Side-chain changes in a minibinder against TsaE

The target was TsaE, a tRNA threonylcarbamoyladenosine biosynthesis protein from a Pelagibacteraceae bacterium. The site comprised a lysine-rich helix near its N terminus and the neighbouring strands and loops.

Target sequence: MIKILITSLKKTEKLAKQFAAKSKINDIYFLRGELGSGKTTFARFFIHEVARLNKKKIKEPITSPTYNLINNYNCGNNINICHADLYRMKTIKEIEKIGFFEEIENKIVLIEWPEKIKKILKKKIDILFIKKNK

Starting minibinder, 71 residues: MTVEEIIERLSRNFDDDDGSFLGLFARLEDGKLFADPDELEGVGEAFEQLDPEAGELFRMLARRAREQQAQ

Modelled complex:
């Protein structure tokens, strides 16, 4: 009854790589789901795969942006990824104040906890991470 | 379109000859589809913008899984 985590990790990895292969500059991802590693784990696999596909190795750790709010990664071939976590942001005004809307321009964007900006960013790839107990 | 044809088209779309990707979401054994239709529909919605064909095929597969489970 506790094999869901291993299966979820493999699904997360394989999904992240398939999405990375199809993604282009200006694609925006909403990563939704309960508190946990599924969203950030997806982002790690995604960022590494975009970099790998552009013959770049990202040597720094890909860490959750919960503390920094926004982390940027150069993936080679002028492809940059913005990885953001809006969990701690309380208002759209706070999000504007940190330069978020300028920071996401001309990048592939991964947004954890995107609920506050949902109506502002209309064209997005929306992924709901569900932990299944089977 | 049959469940077998849907899976075959998804396999070609994702270059998934060994089933290492699709097999995580759907399994077809003796004509019976083993899948979570809510998961398949969610994956289909997520791919819709990037690859409308893949999105449609996942959603078709989700419908077939729901129909089978309603029997």
């Amino acid at each position: 009854m506790i094999k869901i985590l291993i299966t979820s990790l493999k699904k997360t990895e394989k999904l992240a790589k398939q999405f990375a292969a199809k993604s282009k500059i200006n694609d925006i991802y909403f990563l939704r789901g309960e508190l946990g590693s599924g969203k950030t784990t997806f982002a790690r696999f995604f960022i590494h795969e975009v970099a790998r596909l552009n013959k770049k190795k990202i040597k720094e750790p890909i860490t959750s942006p919960t503390y920094n709010l926004i982390n940027n990664y150069n993936c080679g071939n002028n492809i940059n990824i913005c990885h953001a976590d809006l969990y701690r942001m309380k208002t759209i005004k706070e999000i504007e104040k940190i330069g978020f809307f300028e920071e996401i321009e001309n990048k592939i964007v991964l947004i954890e906890w995107p609920e506050k900006i949902k109506k502002i960013l209309k064209k997005k790839i929306d992924i709901l991470f569900i932990k299944k107990n089977k | 379109m049959t469940v077998e044809e849907i899976i075959e088209r998804l396999s070609r779309n994702f270059d998934d000859d060994d089933g290492s990707f699709l097999g995580l979401f759907a399994r077809l054994e003796d004509g019976k589809l083993f899948a979570d239709p809510d998961e398949l529909e969610g994956v289909g919605e997520a791919f819709e913008q990037l690859d409308p064909e893949a999105g449609e095929l996942f959603r078709m597969l989700a419908r077939r899984a729901r129909e089978q489970q309603a029997q």

All structures and binding outcomes here were computed, and none was measured. Each mutant was built on the best design so far, called the parent sequence, and compared with it. Residues belong to the binder unless marked as the target's.

The first mutant was F25Y/F47N. F25, in helix 2, lay against target K11 and L15, and F47, in helix 3, against target Q18, F19 and K22. Once these changes were made, predicted binding was far looser. The binder could not be placed reliably, so contacts offered no explanation, though both changes put polar groups into a largely hydrophobic contact.

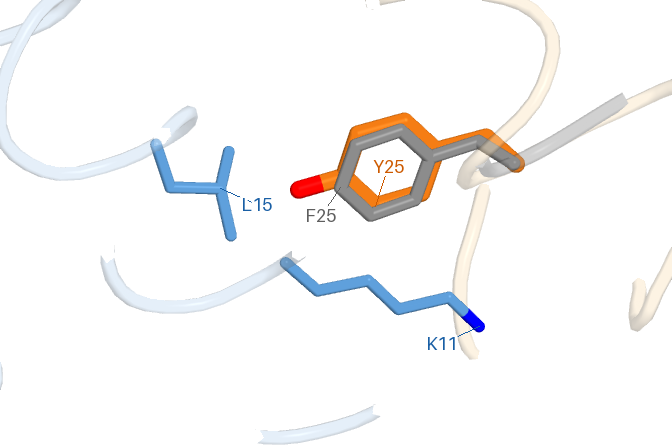
F25Y laid onto the parent's pose near target K11 and L15, with the old side chain gray, the new one orange and target residues blue. Each close-up shows one of several predicted models, with close polar atoms joined by dashes; the text goes by what most predictions agree on, which may be fewer bonds.

F14A removed a helix 1 ring that rested on target Q18 and K22. It shifted computed binding very unfavorably, and no dependable pose emerged. Alanine was probably too small to cover those long side chains.

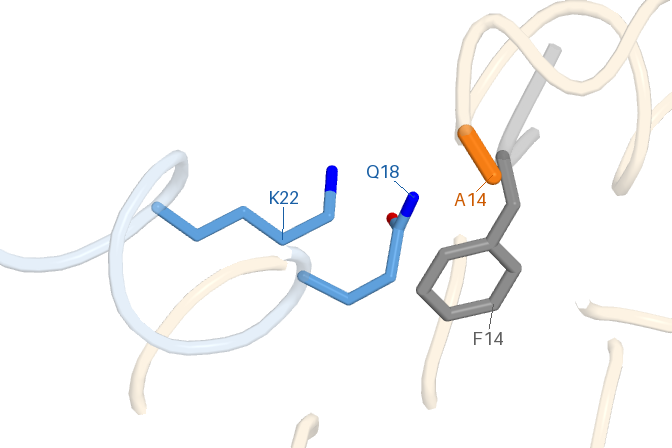
F14A beside target Q18 and K22.

G42A added a methyl group at a helix 3 position with no steady target contact. It tightened predicted binding and entered the parent sequence. A42 only grazed target I2, while F14 gained a backbone hydrogen bond to target Q18. L24, E39 and V43 lost their packing against target K10, K11 and L15, respectively. Alanine may have helped mainly by steadying the helix.

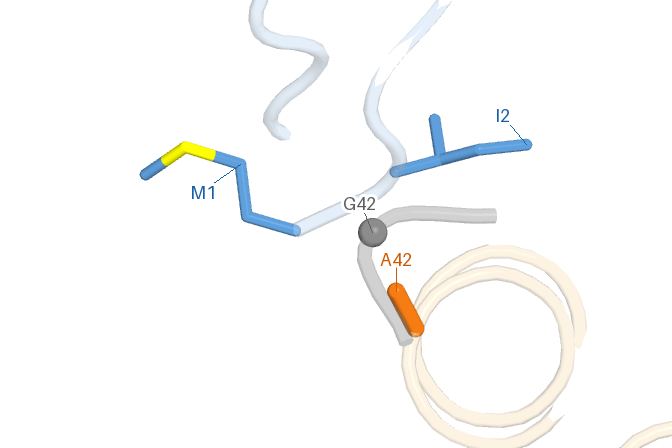
G42A with target M1 and I2.

In N13L/E39N, the old N13 of helix 1 had hydrogen-bonded to target K22, and E39 of helix 3 had formed a salt bridge with target K11. Following these changes, the binder was expected to bind more tightly, and both were kept. L13 just brushed target K22, while N39 lay against target K3 and hydrogen-bonded to its backbone. The pose shifted: F25 moved from target K11 and L15 to I4, L24 traded target K14 for L15, and A42 reached target M1. Engaging the target's first strand plausibly helped, though neither change was tested alone.

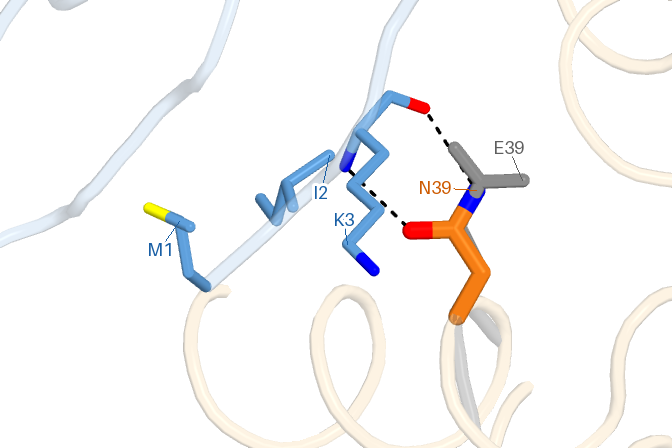
E39N with target M1, I2 and K3, the old binder laid onto the new pose.

E56A/Q69N altered two helix 4 residues that had no lasting contact with the target. Predicted affinity was essentially unaltered, and the parent sequence stayed. The new residues also sat outside the interface, which probably explained the result.

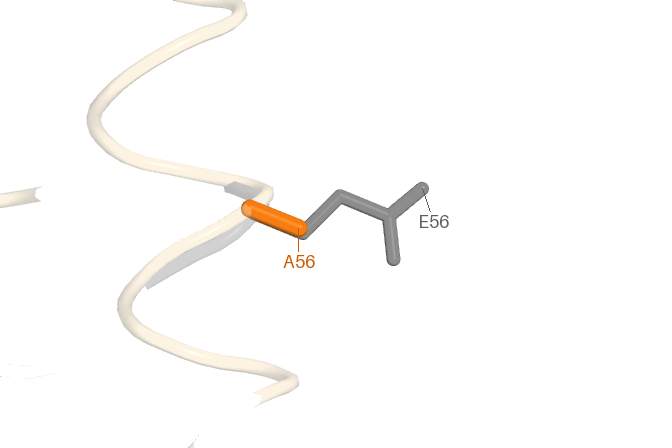
E56A, with no target residue close enough to draw.

F34Y added a hydroxyl in strand 2, also away from the interface. With it in place, the binder was modelled to bind much as before, and the change was not kept. The tyrosine found no steady partner on the target either.

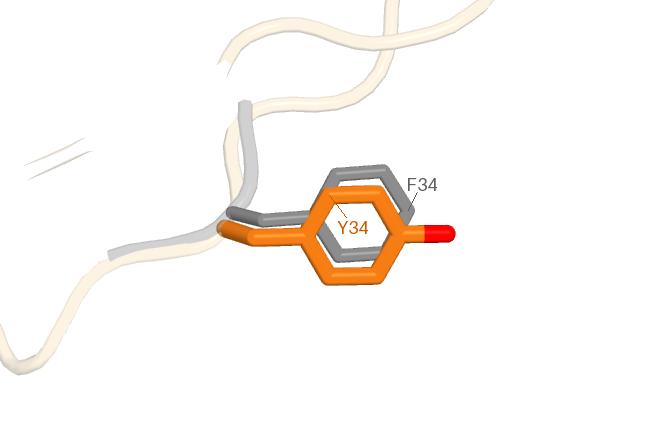
F34Y, with no target residue within drawing range.

Next came F14W/D15Y. F14 lay against target Q18 and K22, and the loop residue D15 skimmed target K14. Placed in the parent sequence, the pair shifted predicted binding sharply for the worse. W14 kept the packing and backbone hydrogen bond with target Q18 but lost K22, and Y15 made no steady contact. The larger ring may have fitted poorly, though losing an acid near a basic surface could also have mattered.

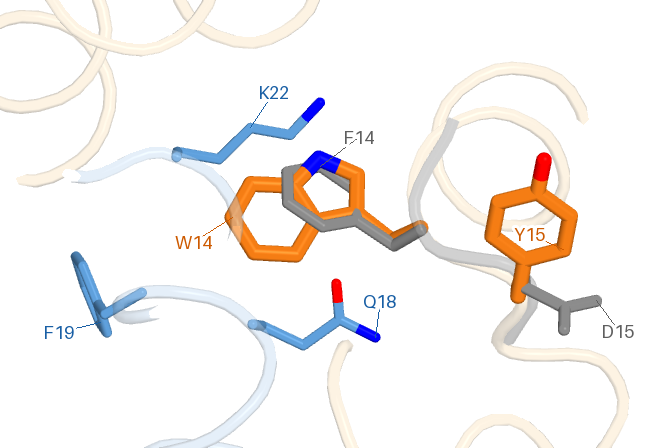
F14W/D15Y with target Q18, F19 and K22.

D16S/L50R replaced a loop aspartate salt-bridged to target K14 and a helix 3 leucine nestled among target F19, K22 and I125. Together they greatly loosened computed binding. S16 lost the bridge, and R50 gave up target F19 while forming a salt bridge with target D27, which lost its hydrogen bond from binder Q49. F25 gained target I2. The new interactions apparently could not repay the lost ones.

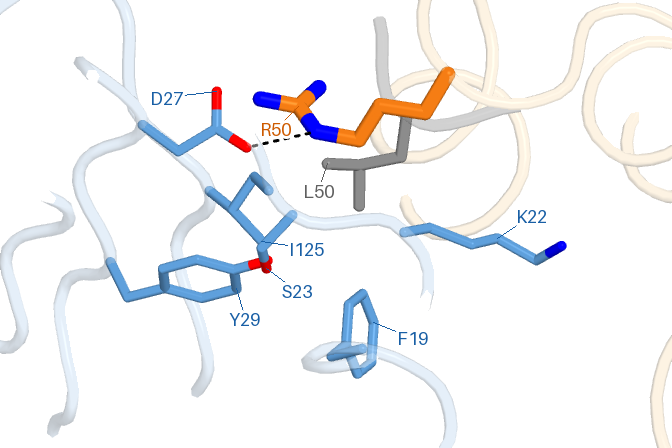
L50R among target F19, K22, S23, D27, Y29 and I125.

In L24F/D51E, the helix 2 leucine had touched target K11 and L15, and the loop aspartate had both rested against target K22 and paired with its charge. Following these changes, predicted binding was about as tight as before, so the parent sequence stood. F24 additionally reached target I4, and F25 reached target I2, while E51 kept the salt bridge without the packing. A gain and a loss may have cancelled.

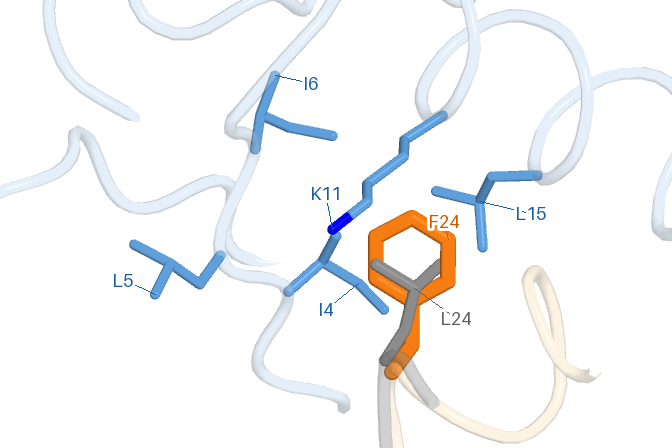
L24F with target I4, L5, I6, K11 and L15.

L24V/N39Q shortened that same leucine and lengthened the amide that held the backbone of target K3. Predicted affinity was severely compromised. Q39 kept its contacts with target K3, but V24 lost target K11, and F25 slipped from target I4 to L15. Poorer packing along helix 2 seemed the likelier cause, though a cost from glutamine could not be excluded.

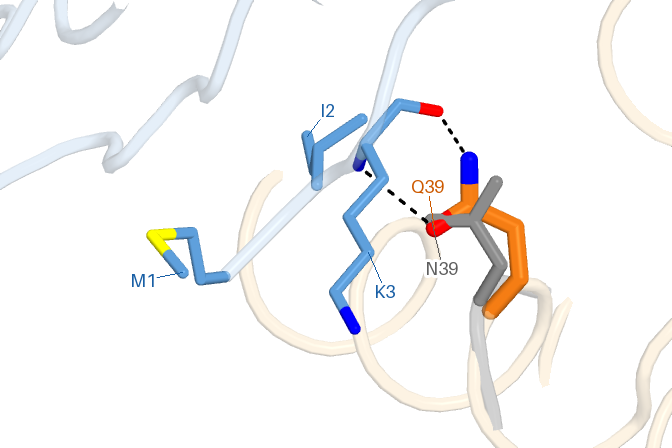
N39Q beside target M1, I2 and K3.

D15N/L24F neutralized the aspartate that skimmed target K14 and again enlarged the leucine on target K11 and L15. Once both were in, the binder was predicted to bind more tightly, and this became the parent sequence. N15 still only skimmed target K14, whereas F24 spanned target I4, I6, K11 and L15, and F25 gained target I2. The ring probably filled the space between the target's strand and helix better. Still, L24F had brought no net gain alongside D51E, so the accompanying change evidently mattered.

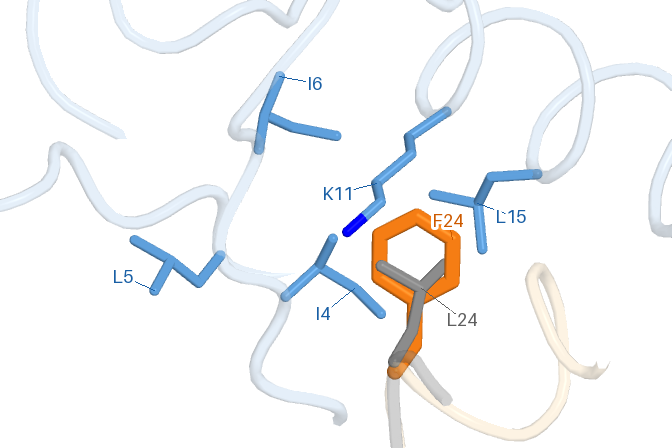
L24F among target I4, L5, I6, K11 and L15.

D18N removed the charge from a loop residue salt-bridged to target K14. It left computed binding about where it was and was not carried forward. N18 made only glancing contact with that lysine, and D16 lost its bridge too. These ion pairs seemed to add little, perhaps because water competed for them.

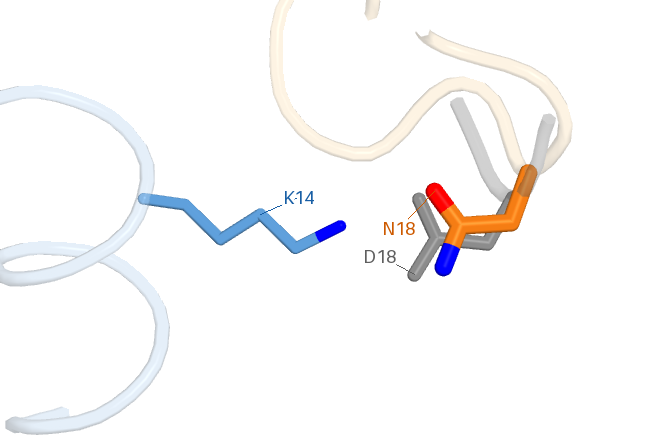
D18N beside target K14.

N15A/F21Y changed the loop residue at the edge of target K14 and a helix 2 ring seated on target K14, L15 and Q18. Engineered into the parent sequence, the pair loosened predicted binding drastically. There was no trustworthy pose to interpret. Burying the tyrosine hydroxyl was a plausible cost, but its effect was not separated from that of N15A.

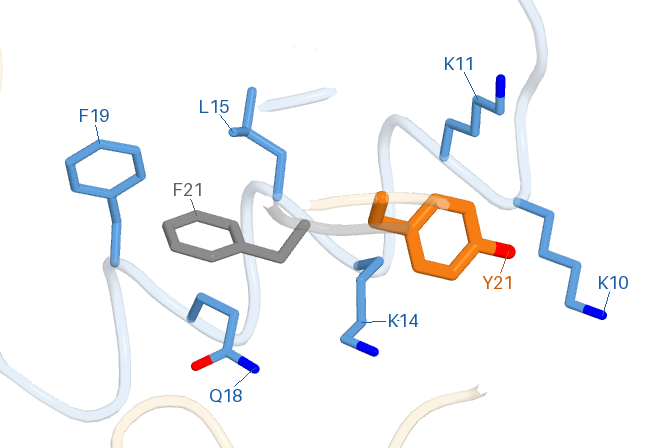
F21Y laid onto the parent's pose, with target K10, K11, K14, L15, Q18 and F19.

N39A/A42T altered two helix 3 residues: N39 held target K3, and A42 sat against target M1 and I2. Following these changes, the binder was expected to bind far less tightly. A39 lost target K3, T42 kept the same neighbours, and S20 lost a hydrogen bond to target K14. The missing bond to the target's backbone was a likely cause, although branched threonine also suits a helix less well than alanine.

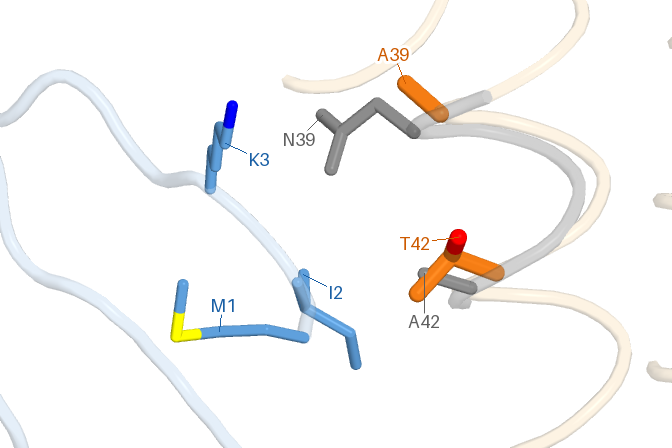
N39A/A42T with target M1, I2 and K3.

D51S replaced the aspartate that leaned on target K22 and paired with its charge. Predicted affinity fell steeply. Serine still touched the lysine but could not form the salt bridge, suggesting that this particular charge pair mattered a great deal.

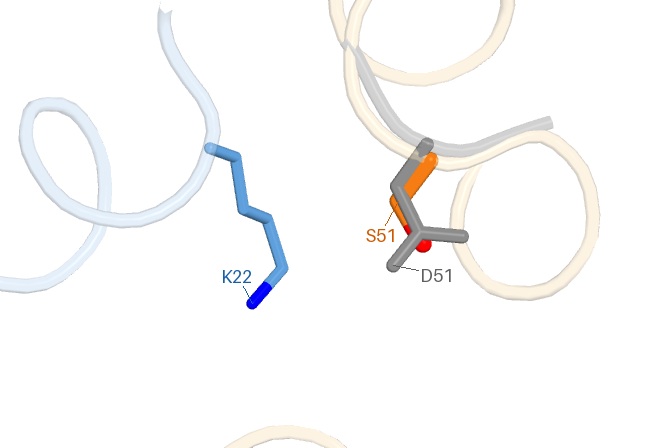
D51S beside target K22.

F14I/D51E changed the ring on target Q18 and K22 and the aspartate paired with target K22. With both in place, modelled binding was far looser. I14 scarcely reached either residue and lost its backbone hydrogen bond, while E51 kept only the salt bridge. N15 gained a backbone hydrogen bond to target Q18 and F21 reached target F19, but D16, S20 and F21 all lost target K14. Isoleucine probably could not stand in for the flat ring, though D51E may have contributed.

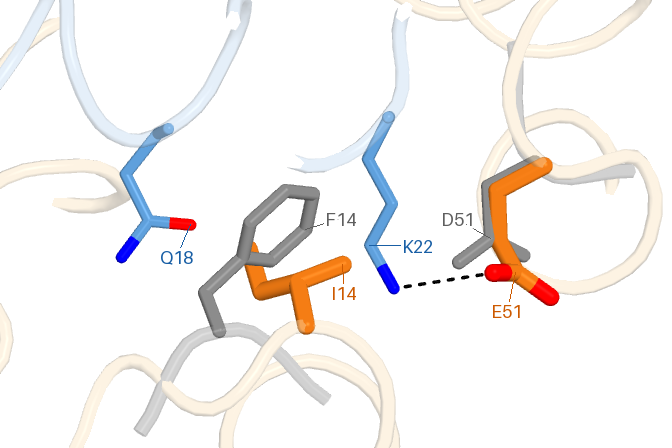
F14I/D51E with target Q18 and K22.

The best design overall was N13L/D15N/L24F/E39N/G42A, which had a confidently modelled interface and was predicted to bind far better than the start.

Final sequence: MTVEEIIERLSRLFNDDDGSFLGFFARLEDGKLFADPDNLEAVGEAFEQLDPEAGELFRMLARRAREQQAQ

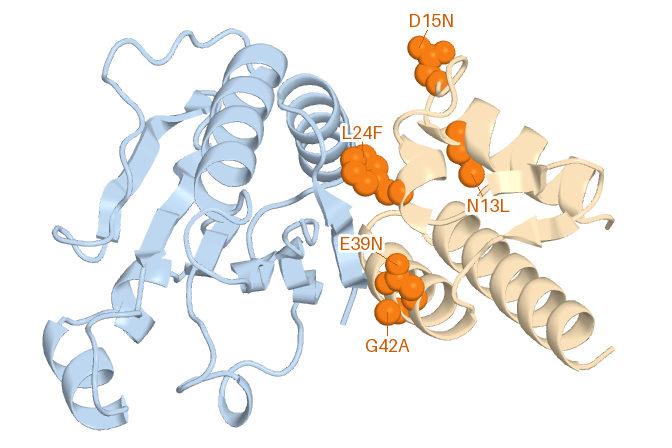
The whole final complex, with the target pale blue, the binder pale orange and side chains that differ from the start as orange spheres.

Taken together, the predictions favored a hydrophobic face spanning the target's helix and first strand. Phenylalanine suited position 14 against target Q18 and K22, position 21 against target K14, L15 and Q18, and position 24 against target I4, I6, K11 and L15. F25 covered target I2 and I4, while F47 and L50 covered target F19. At the strand, the predictions favored a small, helix-friendly alanine at 42 and an asparagine at 39 bonded to the backbone of target K3. The charge with the clearest support was D51 opposite target K22, whereas the salt bridges to target K14 appeared dispensable.

The predictions argued against replacing F14 with a smaller or larger side chain and against removing the acid at 51. On evidence from paired changes only, they also disfavored added polarity at 21, 25, 47 or 50 and smaller residues at 24 or 39. The changes tried away from the interface, at 34, 56 and 69, made no appreciable predicted difference.